The target is the chi subunit of DNA polymerase III from Fokinia: MEMTLFLAQNAVEQHSMTYNIIDGALSKYSRVLVSFTSREEELFYDGMLWSHKKISFIPHGMAHEELPTHQPVLLGDSFNNIHNNPELFIAMSRMRLKEYELLNTSIWRTLQRIALIVNIQDISLDLHNPIYKDNLLRKLHDSNAFDIDIESILHYITSINISLYKDLKWSKIPVI

The starting design is a 66-residue minibinder: MTRAELEQLRDELEAELFALKRQGPAAQRGYKYGNDKGKYERLFDEAVARWVATFARYRQVVRALS

Predicted complex (target, then binder):
Amino acid sequence: MEMTLFLAQNAVEQHSMTYNIIDGALSKYSRVLVSFTSREEELFYDGMLWSHKKISFIPHGMAHEELPTHQPVLLGDSFNNIHNNPELFIAMSRMRLKEYELLNTSIWRTLQRIALIVNIQDISLDLHNPIYKDNLLRKLHDSNAFDIDIESILHYITSINISLYKDLKWSKIPVI
Amino acid sequence: MTRAELEQLRDELEAELFALKRQGPAAQRGYKYGNDKGKYERLFDEAVARWVATFARYRQVVRALS
Repeated sequence: MEMTLFLAQNAVEQHSMTYNIIDGALSKYSRVLVSFTSREEELFYDGMLWSHKKISFIPHGMAHEELPTHQPVLLGDSFNNIHNNPELFIAMSRMRLKEYELLNTSIWRTLQRIALIVNIQDISLDLHNPIYKDNLLRKLHDSNAFDIDIESILHYITSINISLYKDLKWSKIPVI
Repeated sequence: MTRAELEQLRDELEAELFALKRQGPAAQRGYKYGNDKGKYERLFDEAVARWVATFARYRQVVRALS
């Protein structure tokens, strides 16, 4: 399973970045799960996914709506085990991966990628020097961006990638 | 406002957000498949504007309850 850290420059760009990740994901993945740490954030994305484009919207549902397992994009309650057999799991900043014990849920059976959404202002990451994956996971944990069980995650993740989103453009940052 | 009044307002604003979630996509389908695209574009724009205003109020109420 692959992990991608998506870095936004600020809160406004984080929303635009996350919308574009979800929109682009449906060309590659059939089922996407997005988990939030607050009802406010979940409702914001629920509205944004239908309102962002006049001509079309991203098909989605929330976990407490009818037929959650049929949604191409499911906005999940961070404390419930309701899922759509996702191929991509998107974790919003401050989600506690360890606390939810993702390894004990059935979502691992279908997952191809975990995407972590982080504002670069919330972490202390030096992009000018080599980045090592265990040090990256420790920085995410120490900054409270995510609560990560580093040993458990490293057993299941075959690669970690960093994608930087700046001025509507993507760039990749090597992870060793 | 009392905490109980804020909680009631929060719940009312959530209900409005869910109603707009039904109205907006319905207007988009009317735009895509309907004969009067201008009408449905205006209905969609109105739903978006109402959603923005409603969510702004919702956020203020949630912050007040924090």

The site centres on a helical stretch of the target, where nonpolar Leu43, Phe44 and Trp50 lie among charged Arg39, Glu40 and Asp46. Neighbouring target loops supply Lys54, Ile55, Phe57, Glu65 and Glu66. The binder meets this surface with two helices.

Every structure and binding outcome here is computed rather than measured. Each design adds mutations to the best binder so far, called the working design, and is compared with it.

## Design 1: Phe18Leu + Arg29Met

In the binder's first helix, Phe18 rests against target Met62, while Arg29 has no regular partner. Carrying Phe18Leu + Arg29Met, the binder is predicted to bind better than the starting design.

Leu18 brushes target Leu43, Asp46 and Met62, and Met29 grazes target Phe57. These light contacts do not reveal which mutation helps. Both enter the working design.

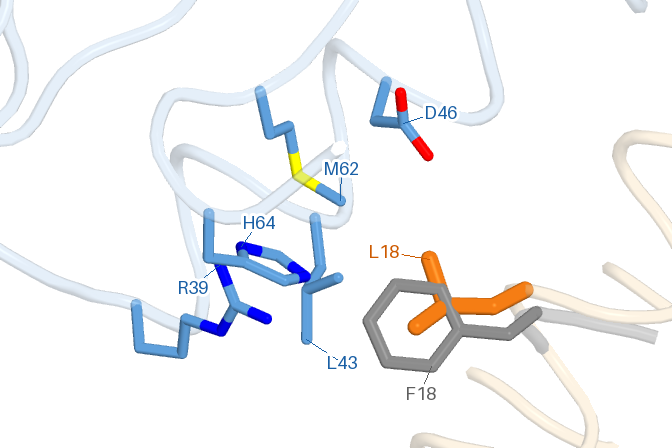
Phe18Leu near target Arg39, Leu43, Asp46, Met62 and His64, with the old side chain gray, the new one orange and target residues blue. In every panel, a dashed line is a polar contact in that particular model; some don't hold up in repeat predictions, and the text doesn't count them.

## Design 2: Leu20Ile + Gly38Pro

Leu20, in the first helix, just reaches target Trp50; Gly38, in the second, makes no lasting contact. Here is what the pair does: it leaves predicted affinity about the same.

Ile20 sits more fully against the tryptophan, without evident benefit, and Pro38 stays out of the interface. The working design is unchanged.

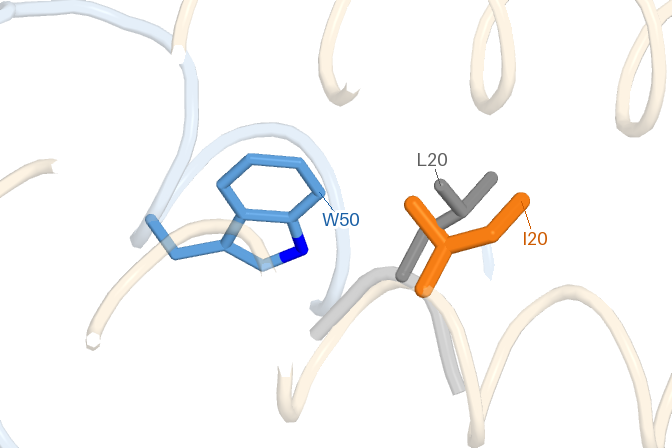
Leu20Ile beside target Trp50.

## Design 3: Phe55His

Phe55, in the second helix, lies across target Glu40, Leu43 and Phe44. Once Phe55His is made, the binder is expected to grip far more loosely than the working design.

The complex cannot be modelled reliably, so the new contacts are unknown. A smaller, more polar ring probably covers this largely hydrophobic patch poorly. Phe55 stays.

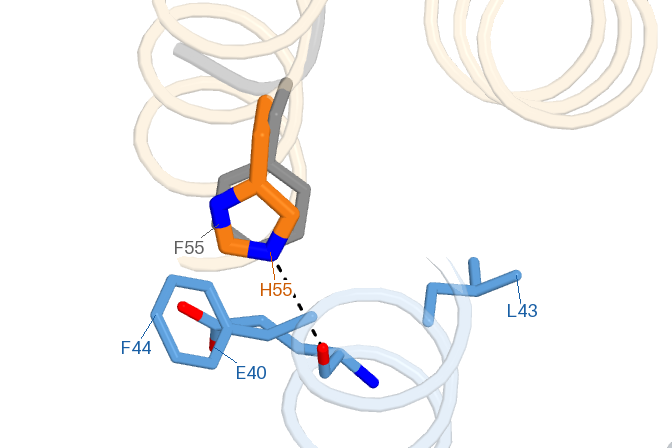
Phe55His with target Glu40, Leu43 and Phe44.

## Design 4: Leu20Ile + Phe44Tyr

Leu20 skims target Trp50, while the binder's own Phe44, in the second helix, contacts target Trp50, Ser51 and Lys54. When both mutations are applied, predicted binding strengthens.

Ile20 again settles against target Trp50. Tyr44 retains aromatic packing and hydrogen-bonds to the target backbone at Trp50, Ser51 and Lys54. Its hydroxyl is a plausible contributor, since the earlier pair containing Leu20Ile is neutral, but neither mutation is tested alone. Both are carried forward.

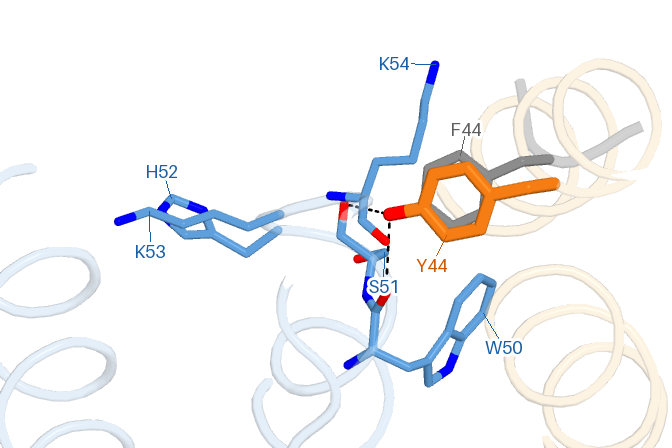
Phe44Tyr alongside target residues Trp50 through Lys54.

## Design 5: Tyr31Asp

Consider Tyr31Asp, which removes a first-helix ring lying against target Lys54 and Ile55. Relative to the working design, computed affinity is sharply lowered.

Asp31 finds no stable partner, and binder Gln28 loses its hydrogen bonds to the backbone of target Trp50 and Lys53. A short carboxylate seems unable to replace the broad surface that supports this loop. Tyr31 is retained.

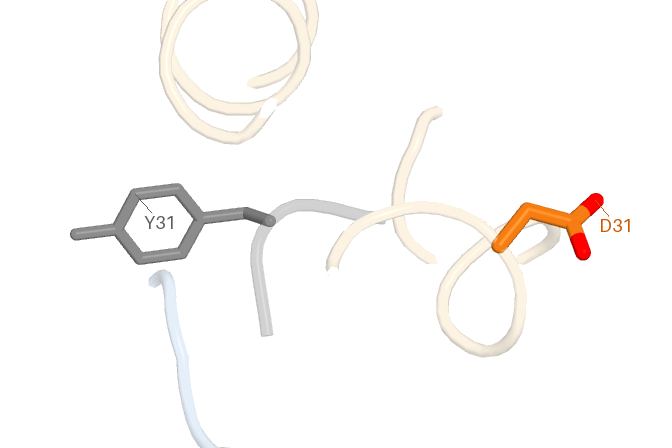
Tyr31Asp, with the old binder laid onto the new pose and no target residue close enough to draw.

## Design 6: Glu14Arg

Glu14, in the first helix, forms a salt bridge with target Arg39 and touches target Leu43. The effect of Glu14Arg is a large drop in predicted affinity.

Arg14 preserves the leucine contact, but the salt bridge disappears. Placing a positive charge near target Arg39 is the likely cost, and the mutation is set aside.

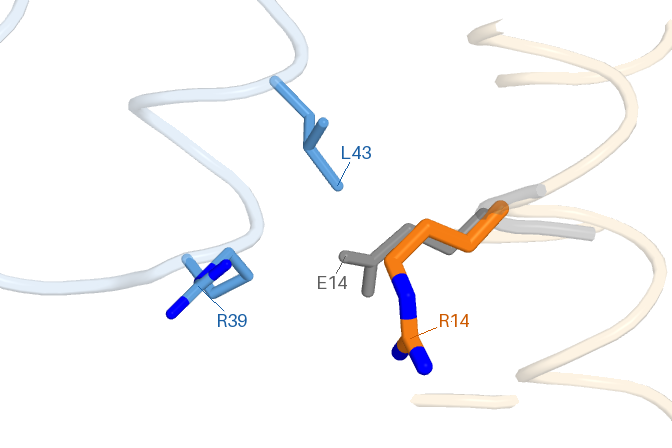
Glu14Arg near target Arg39 and Leu43.

## Design 7: Leu18Glu + Pro25Ser

Leu18 lightly contacts target Leu43, Asp46 and Met62; Pro25, farther along the first helix, rests on target Trp50. With both replaced, the modelled binder holds the target much more loosely.

Glu18 forms a salt bridge with target Arg39, hydrogen-bonds to target His64 and meets target Met62. However, Ser25 hardly reaches the tryptophan, and binder Gln28, Met29 and Tyr31 each lose contact with part of the target loop. Those losses may outweigh the new polar bonds, though the two mutations' effects cannot be separated. Neither is kept.

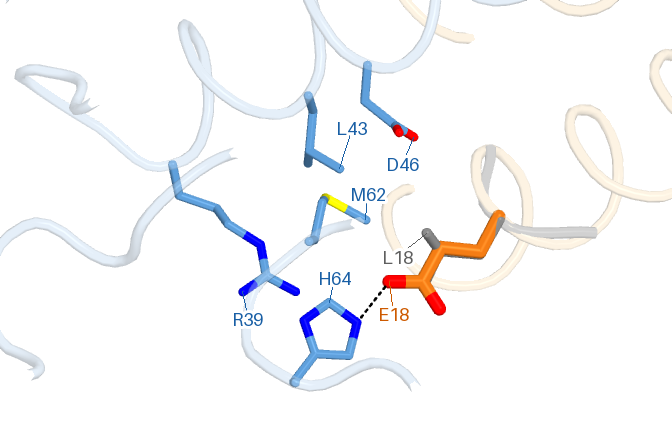
Leu18Glu among target Arg39, Leu43, Asp46, Met62 and His64.

## Design 8: Pro25Phe + Phe55Lys

Pro25 contacts target Trp50, and Phe55 covers target Glu40, Leu43 and Phe44. When this pair is applied, binding is expected to weaken greatly.

No dependable bound arrangement emerges. A charged lysine on the hydrophobic patch is a reasonable suspect, consistent with Phe55His, but the bulky Phe25 could also contribute. The working design stands.

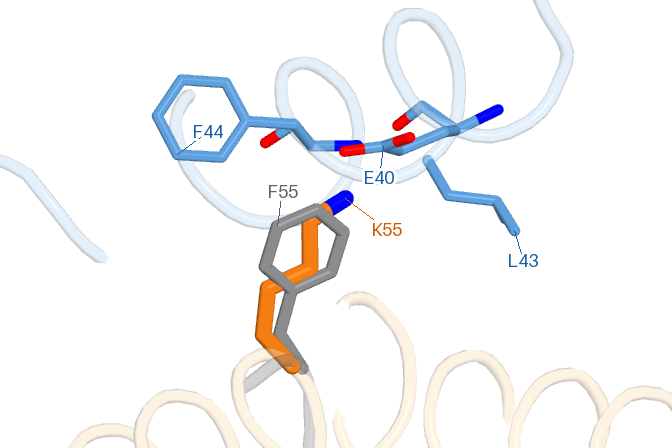
Phe55Lys laid onto the earlier design's pose, with target Glu40, Leu43 and Phe44.

## Design 9: Pro25Leu

Consider Pro25Leu, which changes only the proline lying against target Trp50. Predicted affinity is raised relative to the working design.

Leu25 contacts target Phe57 instead. Nearby, binder Leu18 meets target Glu65, binder Arg22 forms a salt bridge with that glutamate, and binder Lys21 leans on target Trp50. Binder Gln28 and Met29 give up some loop contacts. The benefit may come from both the longer side chain and this resettling of the helix. Leu25 joins the working design.

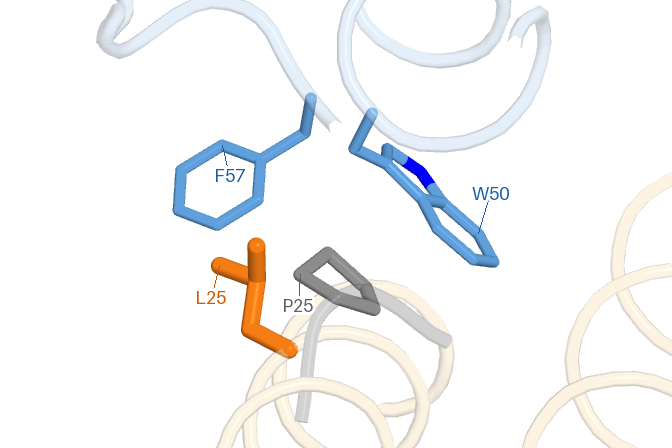
Pro25Leu with target Trp50 and Phe57.

## Design 10: Asp45Phe

Asp45, in the second helix, makes a salt bridge with target Lys54. Carrying Asp45Phe, the binder is severely impaired in predicted binding.

Phe45 reaches target Ile55, but this nonpolar contact apparently cannot repay the lost charge pairing. Asp45 remains.

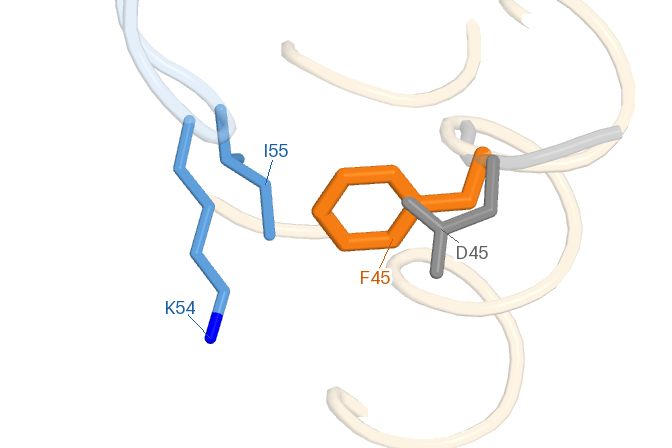
Asp45Phe beside target Lys54 and Ile55.

## Design 11: Lys21Tyr

Lys21, in the first helix, lies along target Asp46 and Trp50 and forms salt bridges with target Asp46 and Glu65. Here is what Lys21Tyr does: it lowers computed affinity steeply.

The binder's placement becomes uncertain. Lysine presumably fits because it combines a flexible hydrocarbon stem with a positive tip, whereas tyrosine is bulky and neutral. Lys21 is retained.

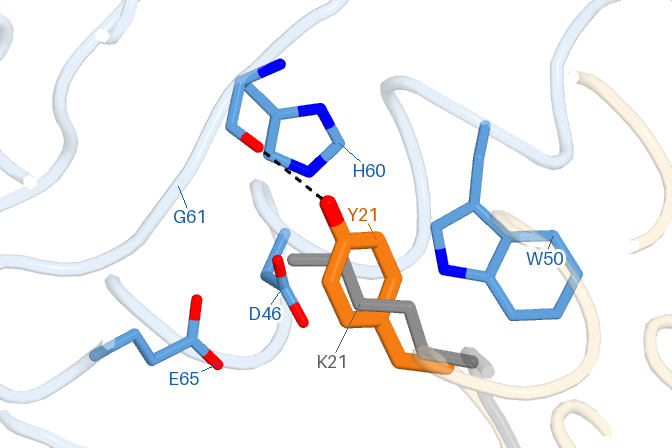
Lys21Tyr with target Asp46, Trp50, His60, Gly61 and Glu65.

## Design 12: Tyr58Arg + Val62Lys

Near the end of the second helix, Tyr58 rests on target Glu40 and Leu43, while Val62 grazes the same glutamate. Once both are changed, the binder is predicted to grip far less tightly.

Both new residues form salt bridges with target Glu40, and Arg58 still touches target Leu43, but binder Arg22 loses its bridge to target Glu65. With binder Arg59 and Arg63 already near target Glu40, extra positive charge may add too little to offset losing the ring. Neither mutation is adopted.

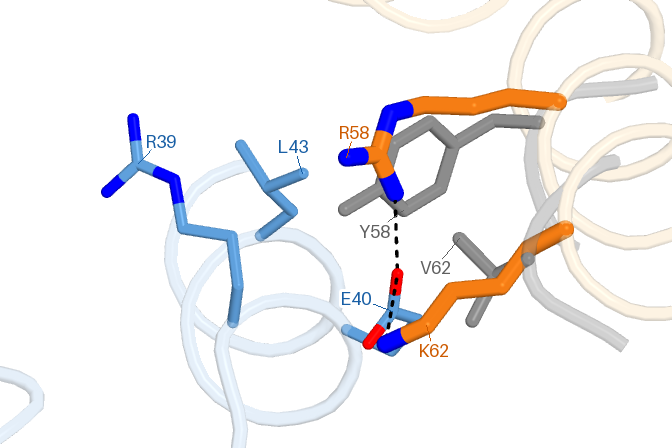
Tyr58Arg + Val62Lys near target Arg39, Glu40 and Leu43.

## Design 13: Glu14Asp + Ala47Gly

In the current working design, Glu14 contacts target Leu43 without a steady salt bridge, and second-helix Ala47 contacts target Trp50. When this pair is applied, modelled binding persists roughly unchanged.

Asp14 pairs with target Arg39, while Gly47, lacking a methyl group, scarcely meets the tryptophan. A gain and a loss may cancel, or both may be minor. The pair is not carried forward.

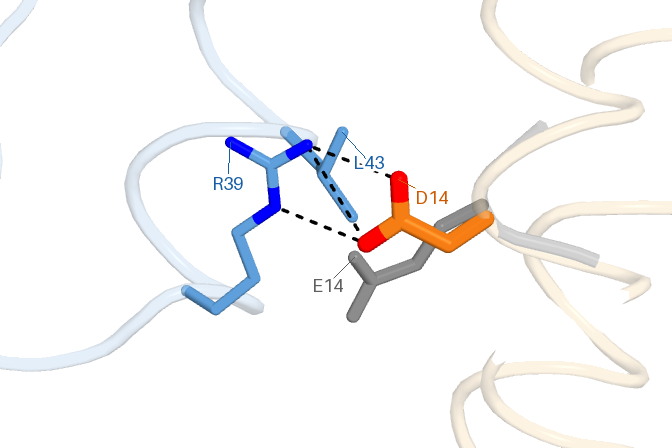
Glu14Asp with target Arg39 and Leu43.

## Design 14: Glu14Lys + Arg22Asn

Consider Glu14Lys + Arg22Asn in the first helix, where Glu14 touches target Leu43 and Arg22 bridges to target Glu65 and Glu66. Predicted affinity falls far below that of the working design.

Lys14 contacts target Leu43 and His64 but brings its positive charge close to target Arg39, and Asn22 loses hold of both glutamates. Either electrostatic change could explain the decline. Both are discarded.

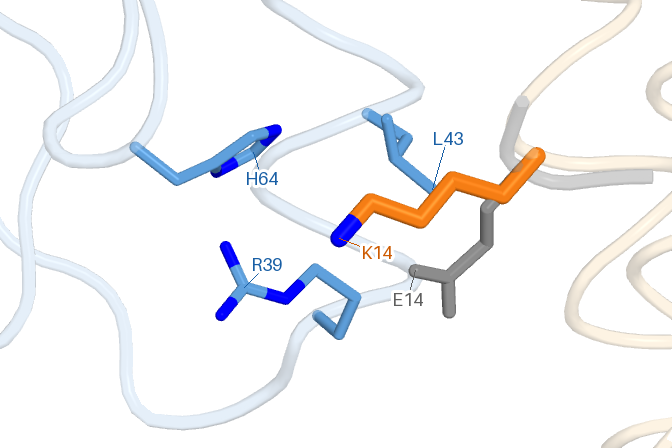
Glu14Lys near target Arg39, Leu43 and His64.

## Design 15: Leu25Glu

Leu25 lies against target Phe57. Carrying Leu25Glu, the binder is essentially unchanged in predicted binding.

Glu25 contacts the same ring, probably through its methylene groups, which suggests that reach matters more here than a nonpolar tip. The working design keeps leucine.

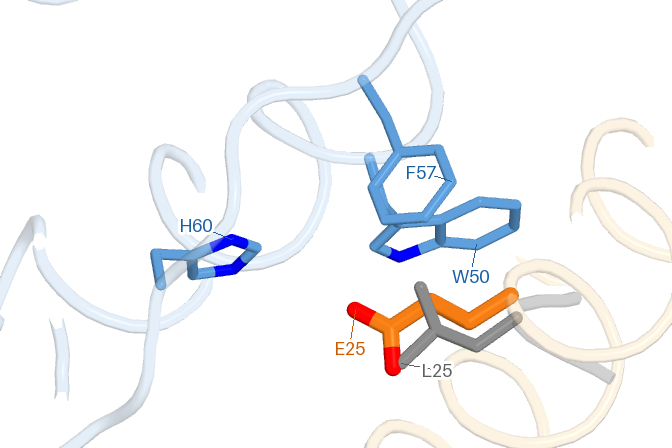
Leu25Glu with target Trp50, Phe57 and His60.

## The resulting binder and what the target favours

The best design overall is: MTRAELEQLRDELEAELLAIKRQGLAAQMGYKYGNDKGKYERLYDEAVARWVATFARYRQVVRALS

It carries Phe18Leu + Leu20Ile + Pro25Leu + Arg29Met + Phe44Tyr, has a confidently modelled interface, and is predicted to bind far better than the start.

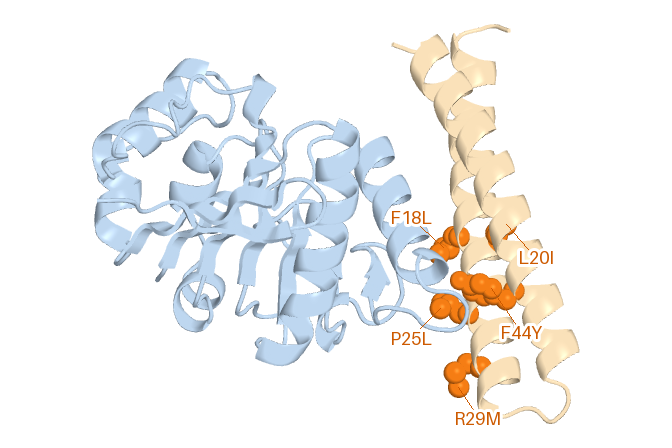
The whole final complex, with the target pale blue, the binder pale orange and side chains that differ from the start as orange spheres.

The predictions favour a nonpolar, largely aromatic face against the target helix. Binder Trp51, Phe55 and Tyr58 cover target Leu43 and Phe44, while binder Ile20, Ala47 and Val48 gather around target Trp50. Along the adjoining loop, they favour tyrosines at binder positions 31 and 44, backbone hydrogen bonds from Gln28 and Tyr44, and a flexible, medium-sized side chain at 25 that reaches target Phe57.

Around this core, the predictions favour complementary charges: binder Lys21 and Arg22 toward target Asp46, Glu65 and Glu66; binder Glu41 and Asp45 toward target Lys54; binder Arg59 and Arg63 toward target Glu40; and an acidic residue at binder position 14 near target Arg39. They disfavour a positive charge at 14, polar or charged replacements for the rings at 31, 55 and possibly 58, and trading the salt bridges at 21 or 45 for aromatic bulk.